The starting design was a 68-residue minibinder that lay with two helices against a largely helical surface of its target, a bacterial DUF3795 domain-containing protein.

Target sequence: MQPVLSRCGYRCDLCLAYKPNVEKTPANQQILSDGWFKYFGFRIEAANIVCDGCMGDHLKLIDLACPVRPCVIEKGLQTCAACDEYVCEKLKERMVIFEEVKQRMRNDIPEDDYYYLIQPYENKRRLNYYKLTGEIIK

Starting binder sequence: NPARNARIRRIRAILRRIFPFLLEISDYLEFYLKHEGPDDPEARAAYDFVQRQLAFNRDIYQRLKRQL

The first helix made most of the contacts. At one end of the site, binder Phe19, Pro20 and Leu23 gathered around target Tyr129 and its neighbours. Farther along, charged binder side chains paired with target Lys124 and Glu100, while the second helix rested against target Leu132 and Thr133. All structures and binding effects here are computed estimates, presumably reasonable but never measured. Each variant was built on the best design so far, the parent sequence.

The first variant combined p.Arg16Leu, p.Leu23Ser and p.Lys34Arg. Binder Arg16 had made a backbone hydrogen bond to target Tyr129, Leu23 had nestled against target Asn128, Tyr129 and Leu132, and Lys34 had paired with target Glu100. The combination was likely a large setback for predicted binding. No reliable placement emerged for the binder. Shrinking leucine to a polar serine may have cost hydrophobic packing, but the effects could not be separated.

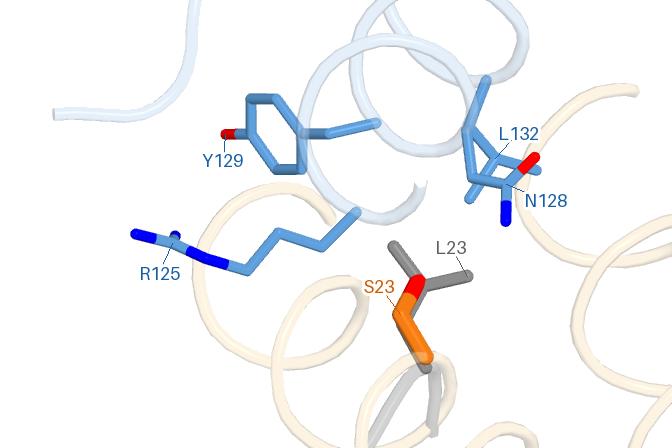
The p.Leu23Ser substitution laid onto the parent's pose near target Arg125, Asn128, Tyr129 and Leu132, with the old side chain gray, the new one orange and target residues blue. In every panel, a dashed line is a polar contact in that particular model; some don't hold up in repeat predictions, and the text doesn't count them.

Next came p.Arg16Ser, at the residue whose backbone bonded to target Tyr129. Relative to the parent sequence, predicted affinity was neither appreciably raised nor lowered, and arginine stayed. Serine made the same hydrogen bond, presumably because a main-chain interaction asks little of the side chain.

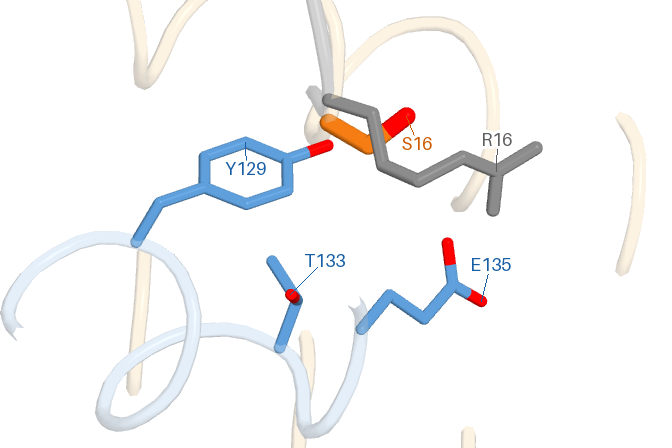
The p.Arg16Ser substitution beside target Tyr129, Thr133 and Glu135.

On the second helix, p.Arg58Glu replaced an arginine that hydrogen-bonded to the backbone of target Lys131 and leaned on Leu132. Its effect on binding was computed, and the call was neutral, leaving the parent sequence unchanged. Glutamate lost the hydrogen bond but still touched target Leu132, suggesting that neither the bond nor the positive charge contributed much.

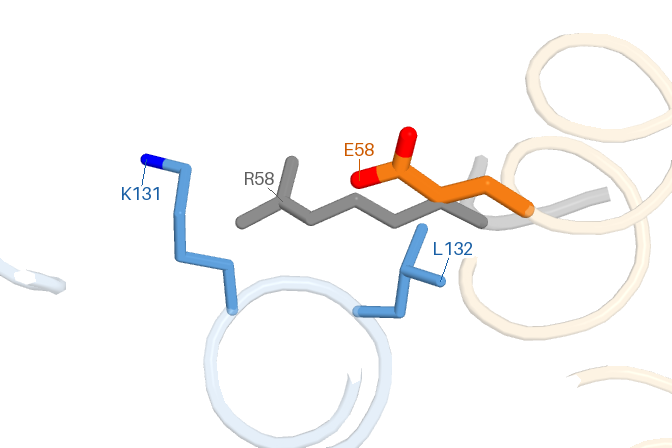
The p.Arg58Glu substitution with target Lys131 and Leu132.

Another variant joined p.Pro20Tyr, p.Leu23Asp and p.His35Thr. Binder Pro20 had touched target Tyr129 and Ile137, Leu23 had lain against target Asn128, Tyr129 and Leu132, and His35 had hydrogen-bonded to target Glu100. With these introduced, the modelled complex was weaker. Its geometry was too uncertain to read. Aspartate in a largely nonpolar contact would be costly to strip of water, although either accompanying substitution could also have hurt.

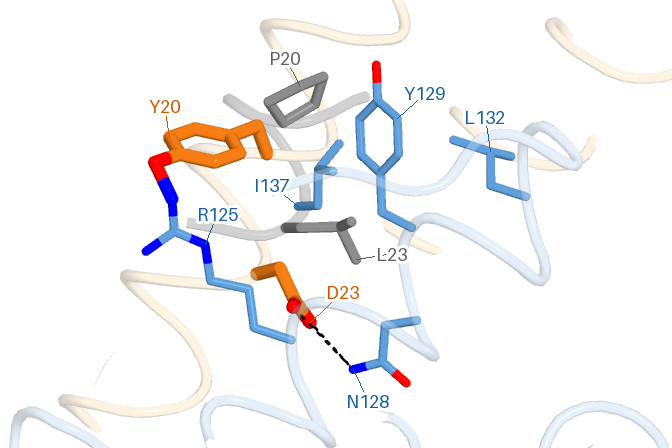
The p.Leu23Asp and p.Pro20Tyr substitutions near target Asn128, Tyr129, Leu132 and Ile137.

The substitution p.Leu54Glu changed a second-helix leucine that only grazed target Leu132. It was predicted to be a major setback, and the binder had no dependable bound position. So slight a contact did not explain the loss. Perhaps the leucine helped hold the binder's helices together, a job poorly suited to a charged residue.

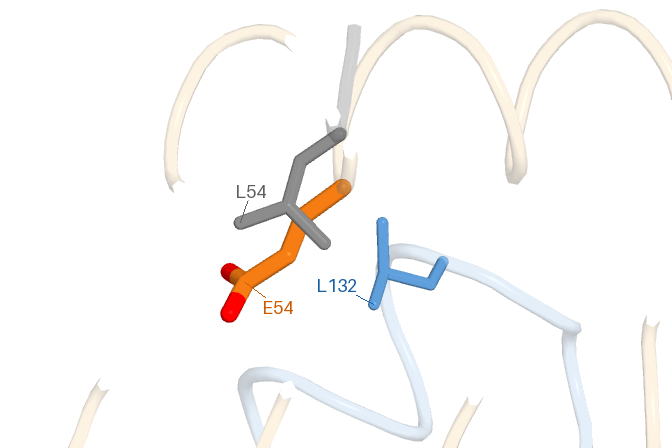
The p.Leu54Glu substitution beside target Leu132.

Then came p.Glu36Asp, at the end of the first helix, where glutamate had no lasting contact with the target. Relative to the parent sequence, predicted affinity was raised, and the substitution was carried forward. Aspartate made no steady contact either, but binder Tyr28 gained a hydrogen bond to target Glu99. The benefit was presumably indirect, perhaps a small adjustment in how the helix ended and sat.

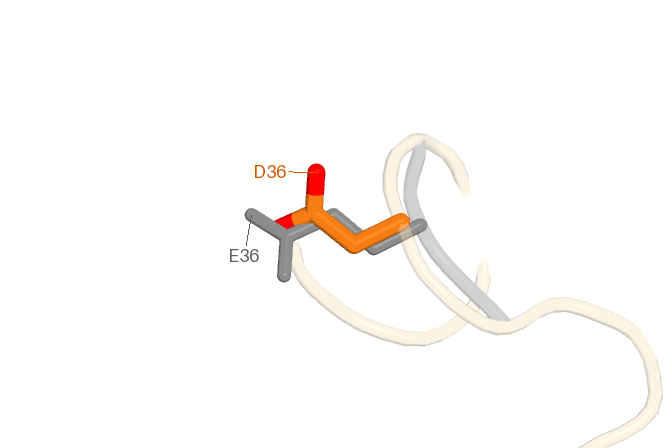
The p.Glu36Asp substitution, with no target residue near enough to draw.

With p.Asp27Trp, a bulky aromatic ring replaced a carboxylate that had formed a salt bridge to target Lys124. The call on predicted binding was strongly unfavorable. No trustworthy arrangement remained to inspect, but tryptophan could not have kept the charge pair and may also have crowded the interface.

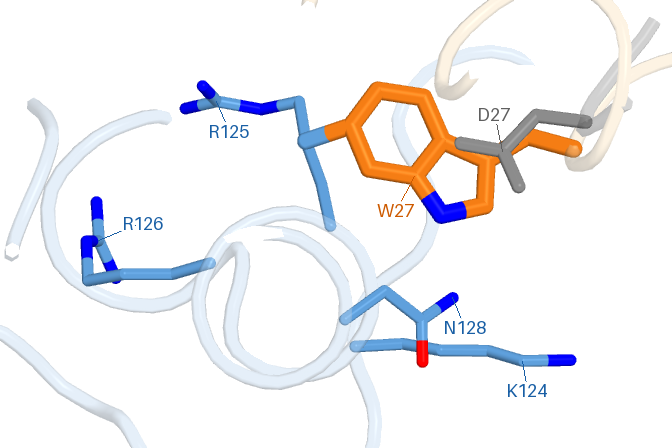
The p.Asp27Trp substitution among target Lys124, Arg125, Arg126 and Asn128.

The substitution p.Lys34Arg returned on its own, altering the lysine paired with target Glu100. When it was introduced, the complex was predicted to be weaker. Arginine still formed the salt bridge, so the contacts offered no explanation. Its broader, longer head may simply have fitted less comfortably.

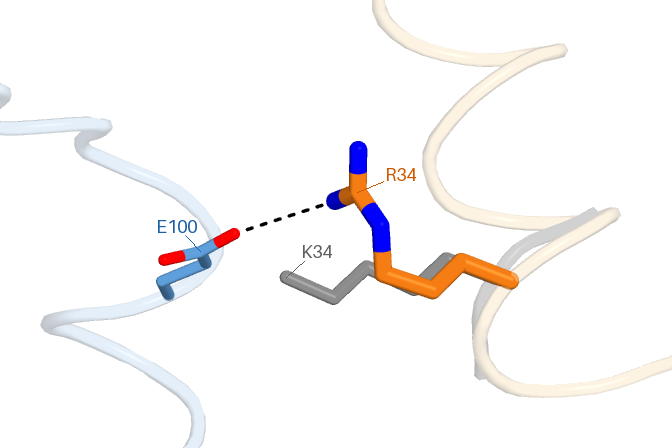
The p.Lys34Arg substitution opposite target Glu100.

The next variant carried p.Glu30Tyr, p.Arg58Pro and p.Gln62Tyr. Binder Glu30 had paired with target Lys124, Arg58 had bonded to the backbone of target Lys131 and touched Leu132, and binder Gln62 had bonded to the backbone of target Leu132. Together they were likely a severe setback for modelled binding, with no clear docking position. Losing the salt bridge and putting proline inside a helix were both plausible causes, though neither was isolated.

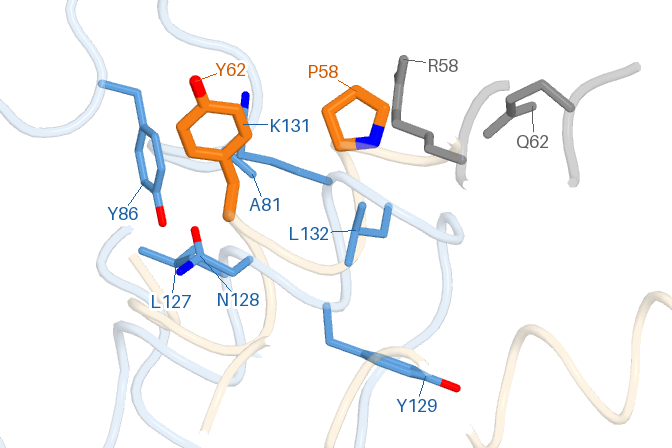
The p.Gln62Tyr and p.Arg58Pro substitutions laid onto the parent's pose, with nearby target residues including Tyr129, Lys131 and Leu132.

In p.Pro20Gln, the residue replaced was the first-helix proline lying against target Tyr129 and Ile137. Computed affinity rose relative to the parent sequence, and this variant took its place. Glutamine kept both contacts, while binder Arg16 traded its backbone hydrogen bond for packing against target Tyr129 and Thr133. Proline lacks the amide hydrogen that a regular helix uses, so removing it may have let this stretch settle better.

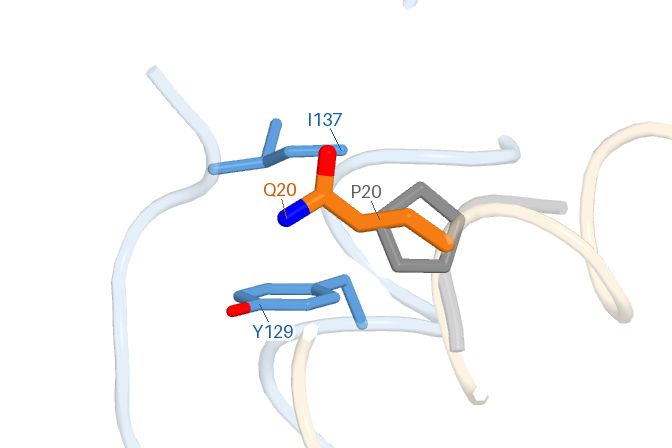
The p.Pro20Gln substitution with target Tyr129 and Ile137.

The substitution p.Leu54Pro revisited the leucine that brushed target Leu132. It was evaluated for binding, and the prediction was heavily unfavorable. The binder could not be placed with any certainty. Proline may have distorted the helix, but since glutamate had also fared badly, the simpler inference was that leucine supported the binder's own fold.

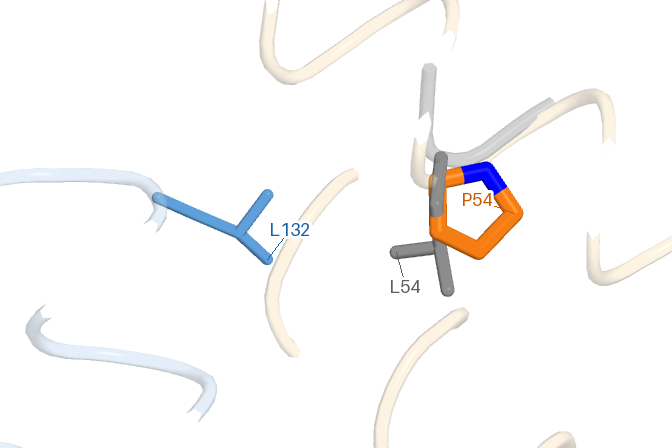
The p.Leu54Pro substitution laid onto the parent's pose beside target Leu132.

With p.Glu30Asp, an acid paired with target Lys124 was shortened by one methylene. The modelled complex came out much weaker. The salt bridge survived, and binder Gln62 regained a bond to the backbone of target Leu132, but binder His35 lost both its hydrogen bond and its packing with target Glu100. Reaching the lysine with a shorter arm may have shifted the helix at the histidine's expense.

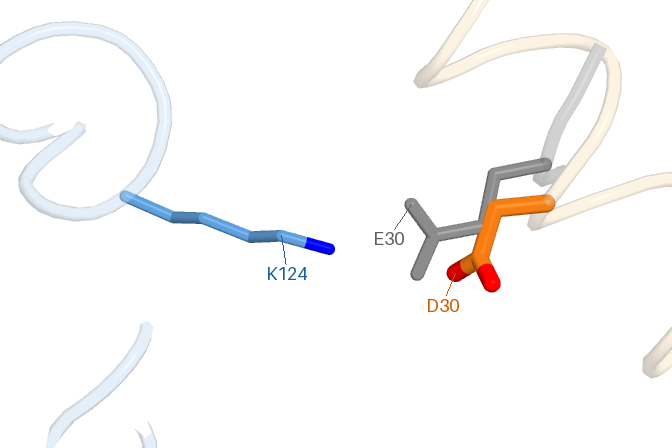
The p.Glu30Asp substitution opposite target Lys124.

A further variant brought together p.Arg16Phe, p.Phe19Asn and p.Phe31Leu. Binder Arg16 had rested on target Tyr129 and Thr133, Phe19 on those two and target Leu132, and binder Phe31 on target Glu99, Glu100 and Gln103. The set was predicted to be a large setback and gave no convincing bound arrangement. I suspected the exchange of a well-packed ring for polar asparagine, but no variant tested that alone.

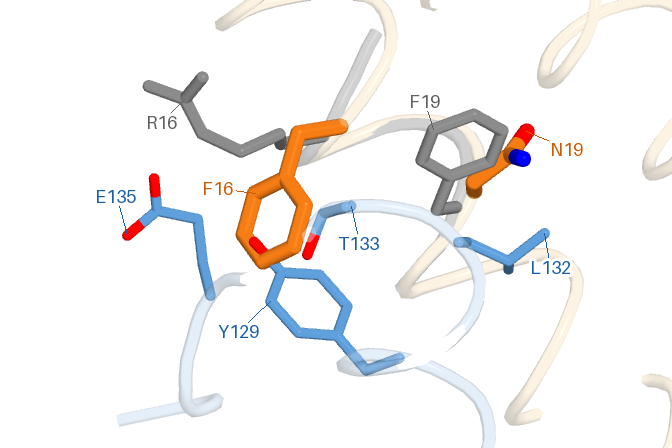
The p.Arg16Phe and p.Phe19Asn substitutions laid onto the parent's pose near target Tyr129, Leu132, Thr133 and Glu135.

Next was p.Glu30Trp, again at the glutamate bridging to target Lys124. Against the parent sequence, expected affinity was sharply lowered, and the new contacts could not be assigned. Taken with the aspartate result and the tyrosine-containing variant, this suggested that the position needed both the charge and the reach of glutamate.

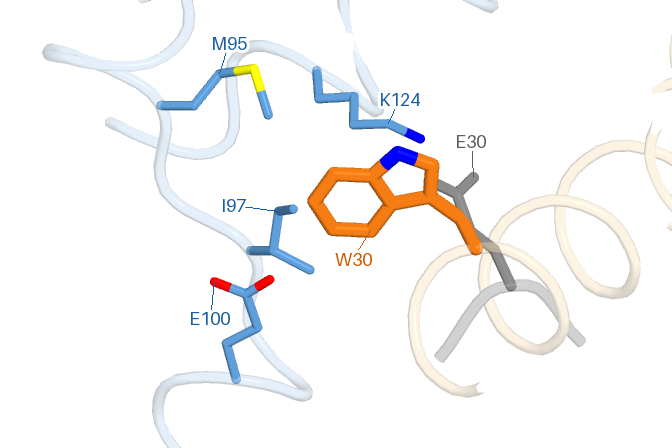
The p.Glu30Trp substitution among target Met95, Ile97, Glu100 and Lys124.

The substitution p.Phe31Val removed the ring lying across target Glu99, Glu100 and Gln103. The call on computed binding was favorable, and valine entered the parent sequence. It touched the same residues, while binder Asp27 gained packing against target Ile97 and binder Tyr28 lost its hydrogen bond to target Glu99. This polar surface may have offered little to a large ring, and a compact side chain perhaps let the helix sit closer.

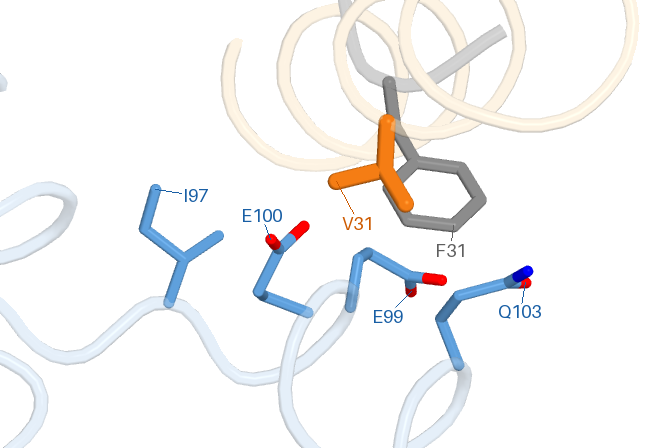
The p.Phe31Val substitution with target Ile97, Glu99, Glu100 and Gln103.

Another combination comprised p.Gln20Ile, p.Ile25Arg and p.Pro41Ala. Binder Gln20 by then touched only target Tyr129, and binder Ile25 and Pro41 had no persistent target contacts. When all three were introduced, the predicted complex was tighter, and they were kept. Ile20 still lay against target Tyr129, while Arg25 and Ala41 gained no steady contacts. Isoleucine may have suited the aromatic ring better, or the other substitutions may have helped the binder's own helices, so the credit could not be assigned.

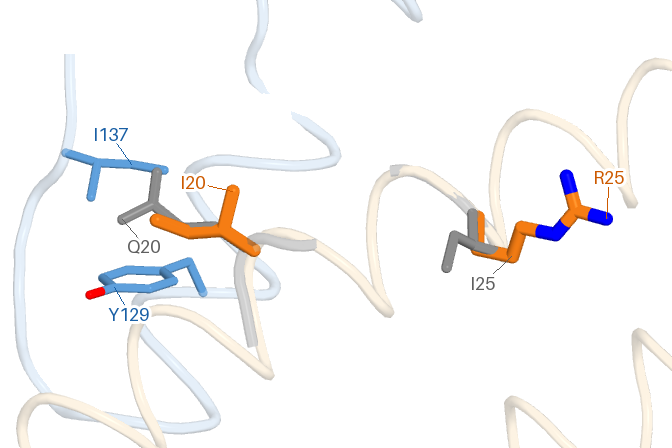
The p.Gln20Ile and p.Ile25Arg substitutions with target Tyr129 and Ile137.

That variant was the best overall, with a confidently modelled interface and far better predicted binding than the starting design. Relative to the start, it carried p.Pro20Ile, p.Ile25Arg, p.Phe31Val, p.Glu36Asp and p.Pro41Ala.

Final binder sequence: NPARNARIRRIRAILRRIFIFLLERSDYLEVYLKHDGPDDAEARAAYDFVQRQLAFNRDIYQRLKRQL

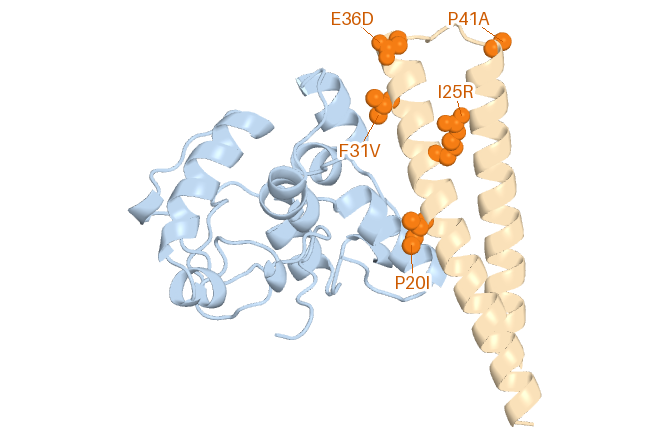
The whole final complex, with the target pale blue, the binder pale orange and side chains that differ from the start as orange spheres.

For this target, the predictions favored a helix offering a nonpolar patch followed by well-placed charges. Binder Phe19 and Leu23 covered target Tyr129 and Leu132, and polar replacements fared badly, though only in combinations. Binder position 20 did better with glutamine than proline, and held isoleucine in the best design. Along the polar stretch, the preferred arrangement had binder Asp27 and Glu30 sharing target Lys124, binder Lys34 and His35 engaging target Glu100, and a compact valine at binder position 31. Just outside the contact surface, binder position 36 did better as aspartate.

On the binder's second helix, Arg58, Tyr61 and Gln62 bordered target Leu132 and Thr133. Binder position 58 tolerated glutamate, much as position 16 tolerated serine early on. The predictions argued against bulky aromatics in place of the acids at the interface, and against charge or proline at binder Leu54, however little it touched the target. They also cautioned against treating like charges as interchangeable: aspartate at binder position 30 and arginine at 34 each kept a salt bridge and still lowered predicted affinity.